A tryptophan on one of the target's helices gave this site its character, its broad indole ring lying beside a phenylalanine on a largely hydrophobic surface fringed with acidic residues. The target was the ferric reductase NAD binding domain-containing protein of Guillardia theta, and the binder a 63-residue miniprotein with two helices. Structures and outcomes alike were computed, with no assay behind any verdict.

Target sequence: MGENTWTDRLRLAAQEKGSDLRVRLEGPYGHMSVKLEEYPDLVLIAGGVGFTPMAPLLEMALDSERRTNLLPHLRRIWLVWTVQSYDQLMWFEALLLRCFSASMVTSGSSGFSMKVQLFVTRDNRQGRSMASSSMPFKKERPDMDRIFNTIARDTRGTDVATLVCGPVSLVSSASSRSRLHGFDCHVETFNL

Starting binder: GPGRLSPLERAMYALSRKNVAELRRQLREDERTGSASPEDRELLRQMVRVFAQQEAGFARRAR

This is the structural model for those sequences.
Amino acid sequence: MGENTWTDRLRLAAQEKGSDLRVRLEGPYGHMSVKLEEYPDLVLIAGGVGFTPMAPLLEMALDSERRTNLLPHLRRIWLVWTVQSYDQLMWFEALLLRCFSASMVTSGSSGFSMKVQLFVTRDNRQGRSMASSSMPFKKERPDMDRIFNTIARDTRGTDVATLVCGPVSLVSSASSRSRLHGFDCHVETFNL
Amino acid sequence: GPGRLSPLERAMYALSRKNVAELRRQLREDERTGSASPEDRELLRQMVRVFAQQEAGFARRAR
């Protein structure tokens, strides 16, 4: 039980919490109880490679024609992505730069905006200096209480859906905070 | 019974297929050249597996 894979962590958590612990093991975008296109505010909570299944949704939301047609109620995306190292961000650098561009066009006449927070929990920048890097991040774990309290205040706690994918501790934290504030919550899971 | 994909889900499916294909191409190139570190290669393999599972989930529902 010393393995640190997501699968091992899920099994360990289920064993420790007994029969009342339920982790939804739905495939990506399987039988979802949450219809994402109905929400003005979407909260995307990702850990590590758990960002991957969210990329198509972000690509769609960042394209104004697709967003207007397919997500007509969407006004705001709150993206929180936590990785262990900066290198994990690089696979999605172009997409993330587009997300940050959308965050600079807040509450304007476009009717769509983003709030983006990136967290890198291990500082392993051995000689890596990206002079052209323009992606702000914090070298700390996300404060999920503060993040969700801000979202609840800014949305007035209504019509919010959370999509979470990542390590079991992140999923547990995001799920419990979503319940506390009355947000609908969907957990994406994968076999790694 | 089997559900149909909504217009949103169809667009997600198309994008998932594109992303799987692109990441697989990058992985094949790296396996041929060896340019990425072992850690970066494993990260890329994990991303491919996640996208492939996303694609497969949509594919089952599209039938």

At the start, the binder's first helix lay against the target's Pro56, Glu59 and Met60, while its second ran from the target's Trp91 past Thr52 and Pro53 to Tyr29. Each trial mutated the incumbent, the best binder so far, and was judged against it.

Trial 1, S6R/Q53T, left the modelled interface about as good as before. Loop residue Ser6 had no steady partner, whereas arginine packed against the target's Lys35 and formed a salt bridge with Glu37. The shorter Thr53 kept the target's Phe190 and met Leu25, but lost glutamine's hydrogen bond to the Asn191 backbone. The binder shifted, and its Lys18 lost a salt bridge to the target's Glu59. Gains and losses may have cancelled, and neither mutation was kept.

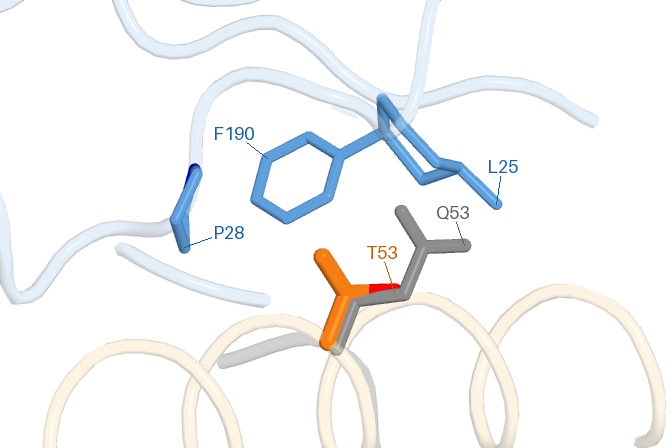
Q53T near target Leu25, Pro28 and Phe190, with the old binder laid onto the new pose, the old side chain gray, the new orange and target residues blue. These views use one predicted model apiece and draw its polar contacts as dashes; the description keeps to bonds found in a majority of the models.

In trial 2, S6N made no appreciable difference. Asparagine only grazed the target's Glu37, so one small polar loop residue with little to do had replaced another. Elsewhere, binder Glu39 gained a salt bridge to target Arg122, while binder Val50 left target Pro53.

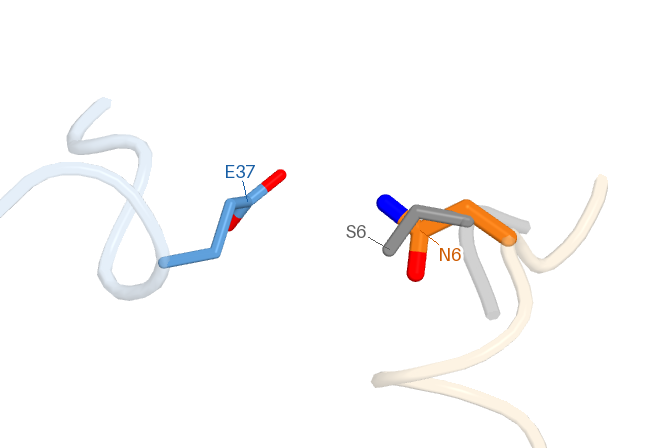
S6N beside target Glu37.

F58E, in trial 3, was predicted to destabilize the complex severely. Phe58 had rested against the target's Tyr29, and glutamate found no lasting contact. The binder shifted, making some new contacts but losing those from its Asn19 to target Glu59 and its Met47 to target Trp91. The aromatic pairing probably held this end of the helix in place, a job poorly suited to a carboxylate.

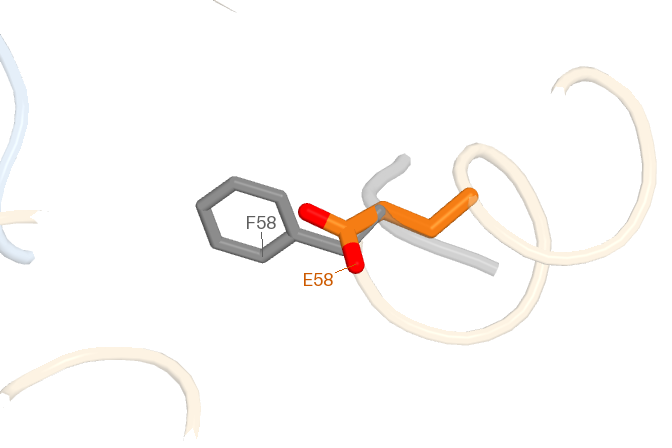
F58E, with the old binder laid onto the new pose and no target residue close enough to draw.

With K18G in trial 4, the modelled interface deteriorated sharply. Lys18 had paired with the target's Glu59, and the glycine variant could not be placed reliably at all. That salt bridge had vanished in trial 1 without net cost, so the likelier explanation was that glycine, with its flexible backbone, weakened the first helix.

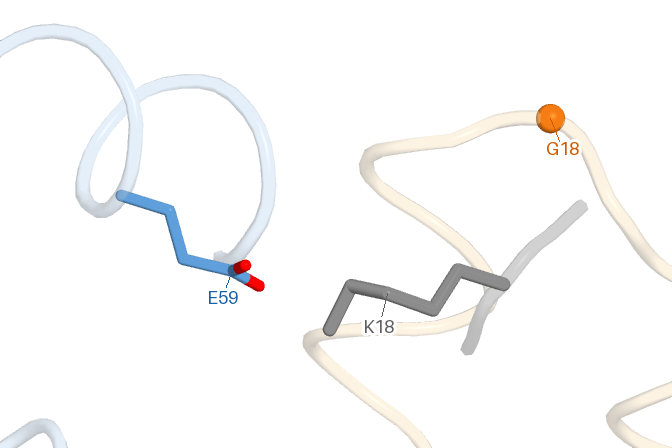
K18G near target Glu59, with the variant laid onto the earlier design's pose.

Trial 5 made R49K, and predicted stability held level. Arginine had brushed the target's Leu192, and lysine settled against it more fully, but this exchange of positive side chains did not displace the incumbent.

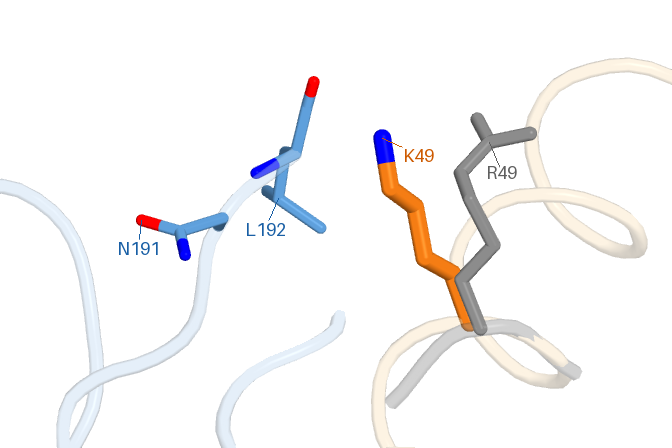
R49K beside target Asn191 and Leu192.

M47Q, in trial 6, was about neutral for the modelled interface. Methionine had touched the target's Val49, Trp91 and Phe92, and glutamine kept the first two. Its similar length probably preserved enough packing despite the polar tip. Binder Lys18 again lost its salt bridge without an evident penalty.

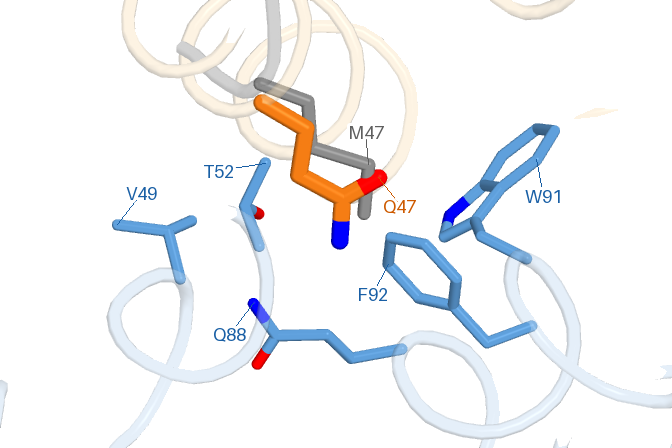
M47Q among target Val49, Thr52, Gln88, Trp91 and Phe92.

In trial 7, D40A was predicted neither to stabilize nor to destabilize the complex. Asp40 had sat close to the target's Asp87. Alanine removed that pairing of like charges but only skimmed the target's Trp91, suggesting that relief of repulsion was not enough on its own. The starting binder remained the incumbent.

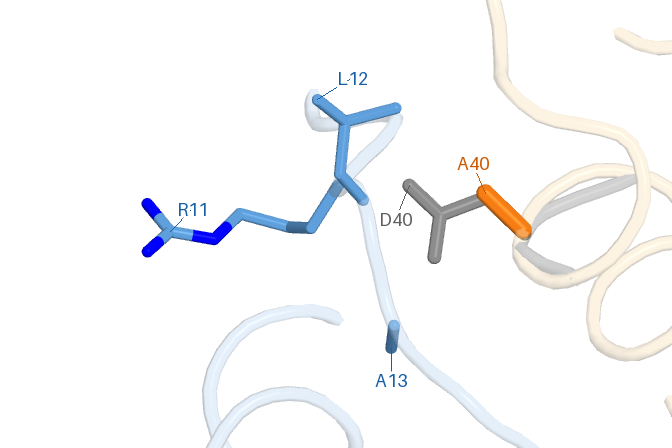
D40A with target Arg11, Leu12 and Ala13, the old binder laid onto the new pose.

Trial 8 made L43F, and the modelled interface improved. Leucine had lain against the target's Gln88 and Trp91; phenylalanine kept both and reached Gly48 and Val49 as well. Binder Ala36 also came against Trp91. The larger, flat ring apparently filled space that leucine had left open, helped by the close approach a target glycine allows. This variant became the incumbent.

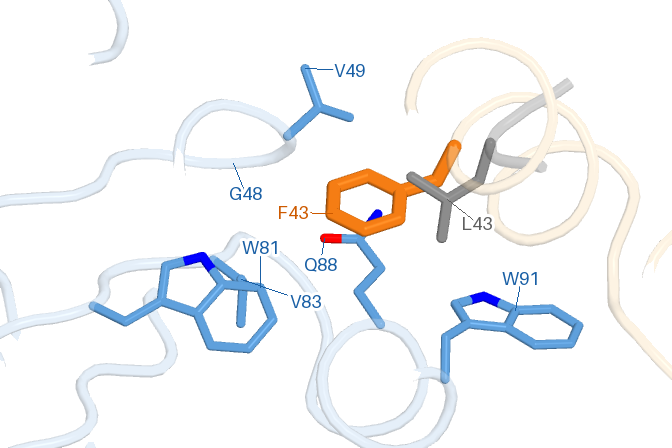
L43F among target Gly48, Val49, Trp81, Val83, Gln88 and Trp91.

Adding Q26R in trial 9 left predicted stability much the same. Gln26 already leaned on the target's Trp91, and arginine added a hydrogen bond to that residue's backbone. Such a bond may do little more than replace one to water, and the mutation was dropped.

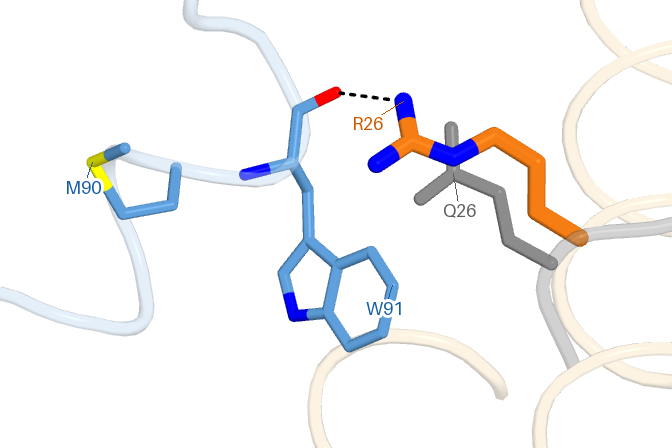
Q26R beside target Met90 and Trp91.

M12L/D40S, in trial 10, was predicted to stabilize the complex. In the incumbent, Met12 touched only the target's Met60, whereas the branched leucine also engaged Tyr29, Pro56 and Leu57. Ser40 removed the charge near the target's Asp87 and hydrogen-bonded to Trp91, which alanine had not done. Binder Phe43 traded target Trp91 for Trp81, while binder Ala11 and Gln54 each gave up an interaction. Either snugger hydrophobic packing or the new hydrogen bonding could explain the gain, since neither mutation was tried alone. Both were carried forward with L43F.

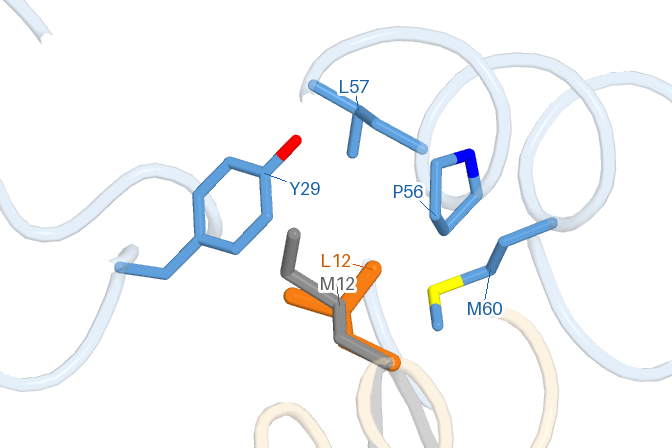
M12L among target Tyr29, Pro56, Leu57 and Met60, with the old binder laid onto the new pose.

After L23G in trial 11, the modelled interface was no better or worse. Leu23 had covered the target's Phe92, and glycine made no steady contact. New contacts elsewhere, including binder Val50 with target Pro53, may have compensated. Though not kept, glycine was tolerated here, in the same helix where it had been so costly at position 18.

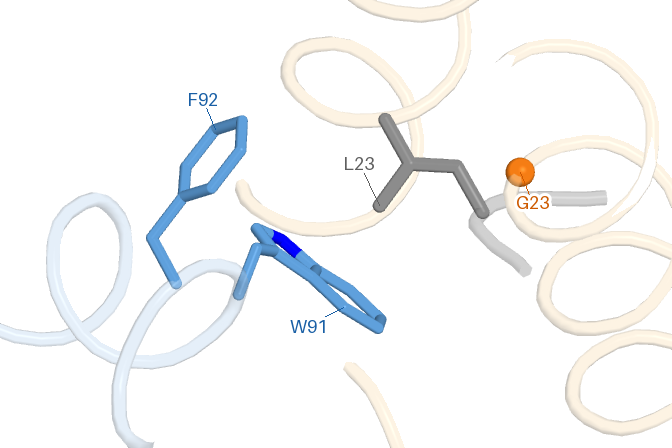
L23G near target Trp91 and Phe92.

Trial 12 made M47W/F51N, and the modelled interface deteriorated. Trp47 retained methionine's partners and added the target's Phe51 and Trp81, while binder Phe43 lost Trp81. At the binder's own position 51, asparagine hydrogen-bonded to target Thr52 but gave up phenylalanine's packing with Pro56 and Phe92. The indole may have crowded its neighbour, or the amide may have been costly to bury; the pair could not separate these possibilities. The incumbent stood.

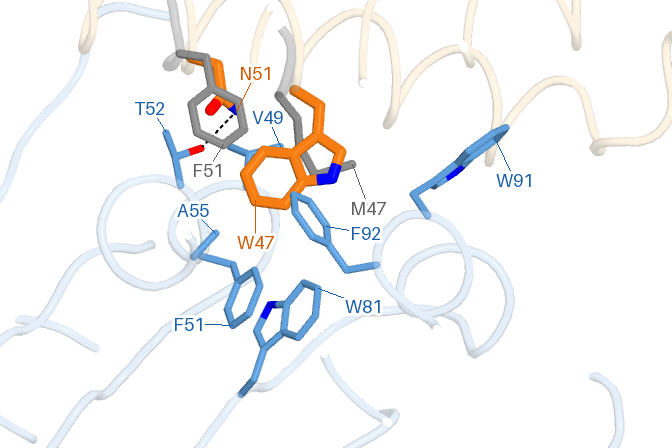
M47W/F51N among target Val49, Phe51, Thr52, Ala55, Trp81, Trp91 and Phe92.

With F51A in trial 13, the modelled interface improved. Alanine lost the ring's contacts with the target's Pro56 and Phe92 and scarcely reached Thr52. Binder Asn19, however, left target Glu59 to bond with the Thr52 backbone and lie against Pro56, and binder Val50 regained target Pro53. Removing bulk plausibly let the helices seat better, with alanine favoring helix and burying no polar group. Loss of the ring alone was therefore an unlikely explanation for trial 12. F51A joined the incumbent.

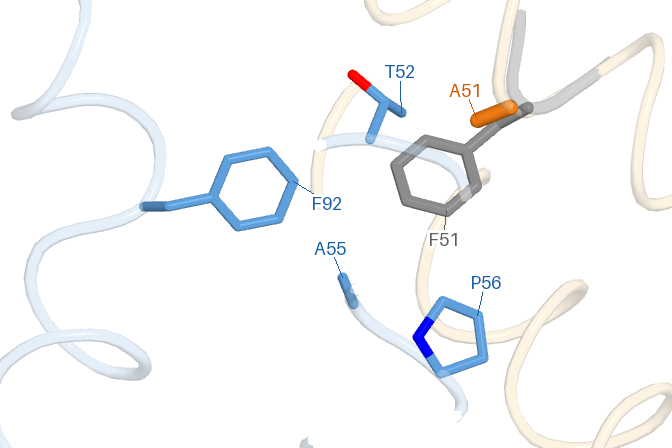
F51A near target Thr52, Ala55, Pro56 and Phe92.

V50Y, in trial 14, was predicted to destabilize the complex greatly. Valine had nestled among the target's Thr52, Pro53 and Phe190, and with tyrosine no trustworthy binding arrangement emerged. There were thus no new contacts to interpret, but the ring was probably too large for that space, and the mutation was discarded.

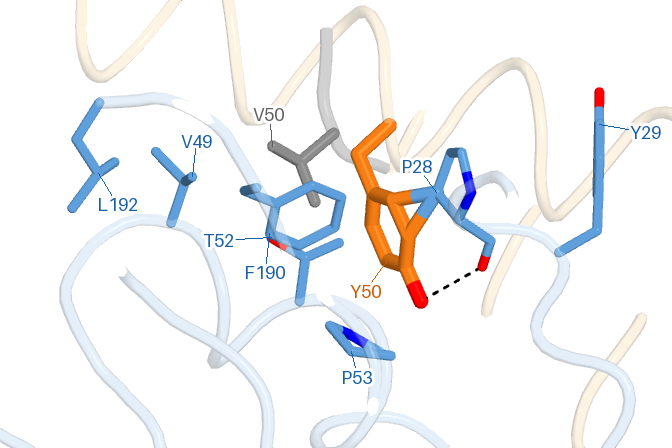
V50Y with target Pro28, Tyr29, Val49, Thr52, Pro53, Phe190 and Leu192.

Trial 15, L8V/L23Y, brought no real change in predicted stability. Val8 kept leucine's contacts with the target's Glu37, Met60 and Leu71 and added Leu70, while Tyr23 kept Phe92 and added Thr52. Binder Lys18 and Asn19 returned to target Glu59, with Asn19 abandoning Thr52 and Pro56. It looked like an even trade, and neither mutation was retained.

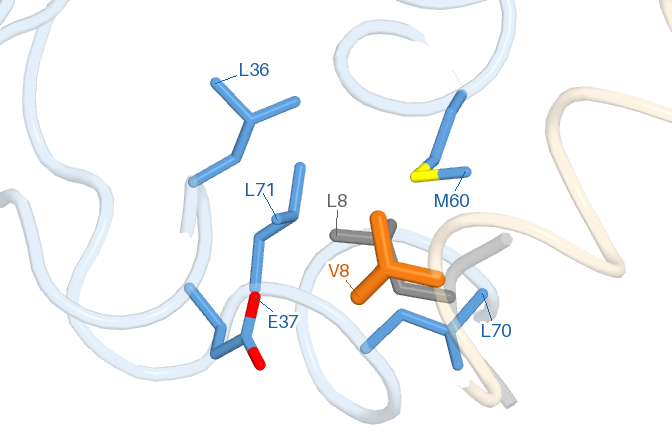
L8V among target Leu36, Glu37, Met60, Leu70 and Leu71.

The best design overall came from trial 13 and carried M12L/D40S/L43F/F51A. Its interface was confidently modelled and far better than that of the start.

Final binder: GPGRLSPLERALYALSRKNVAELRRQLREDERTGSASPESREFLRQMVRVAAQQEAGFARRAR

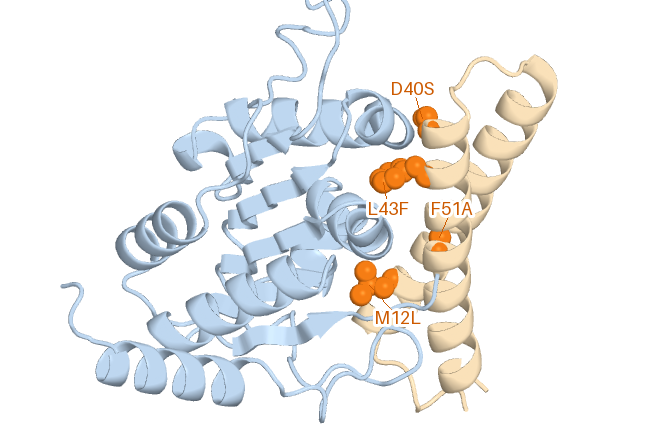
The whole final complex, with the target pale blue, the binder pale orange and the side chains that differ from the start as orange spheres.

The predictions favored hydrophobic side chains sized to each part of this target. On the binder's second helix, that meant phenylalanine at 43 against target Gly48 and Val49, compact valine at 50 against Thr52, Pro53 and Phe190, and only alanine at 51. Phenylalanine at 58 was much preferred to glutamate, although its contact with target Tyr29 did not persist in the final model. Leucine at 12, facing target Pro56, Leu57 and Met60, was favored together with serine at 40, bonding to Trp91. Methionine at 47 also lay against that tryptophan, and glutamine could stand in for it.

Binder positions 6, 8, 23, 26, 49 and 53 tolerated the changes tried, and extra salt bridges brought no evident benefit. The predictions argued against glycine at 18, tyrosine at 50, a negative charge at 58, and tryptophan at 47 combined with asparagine at 51.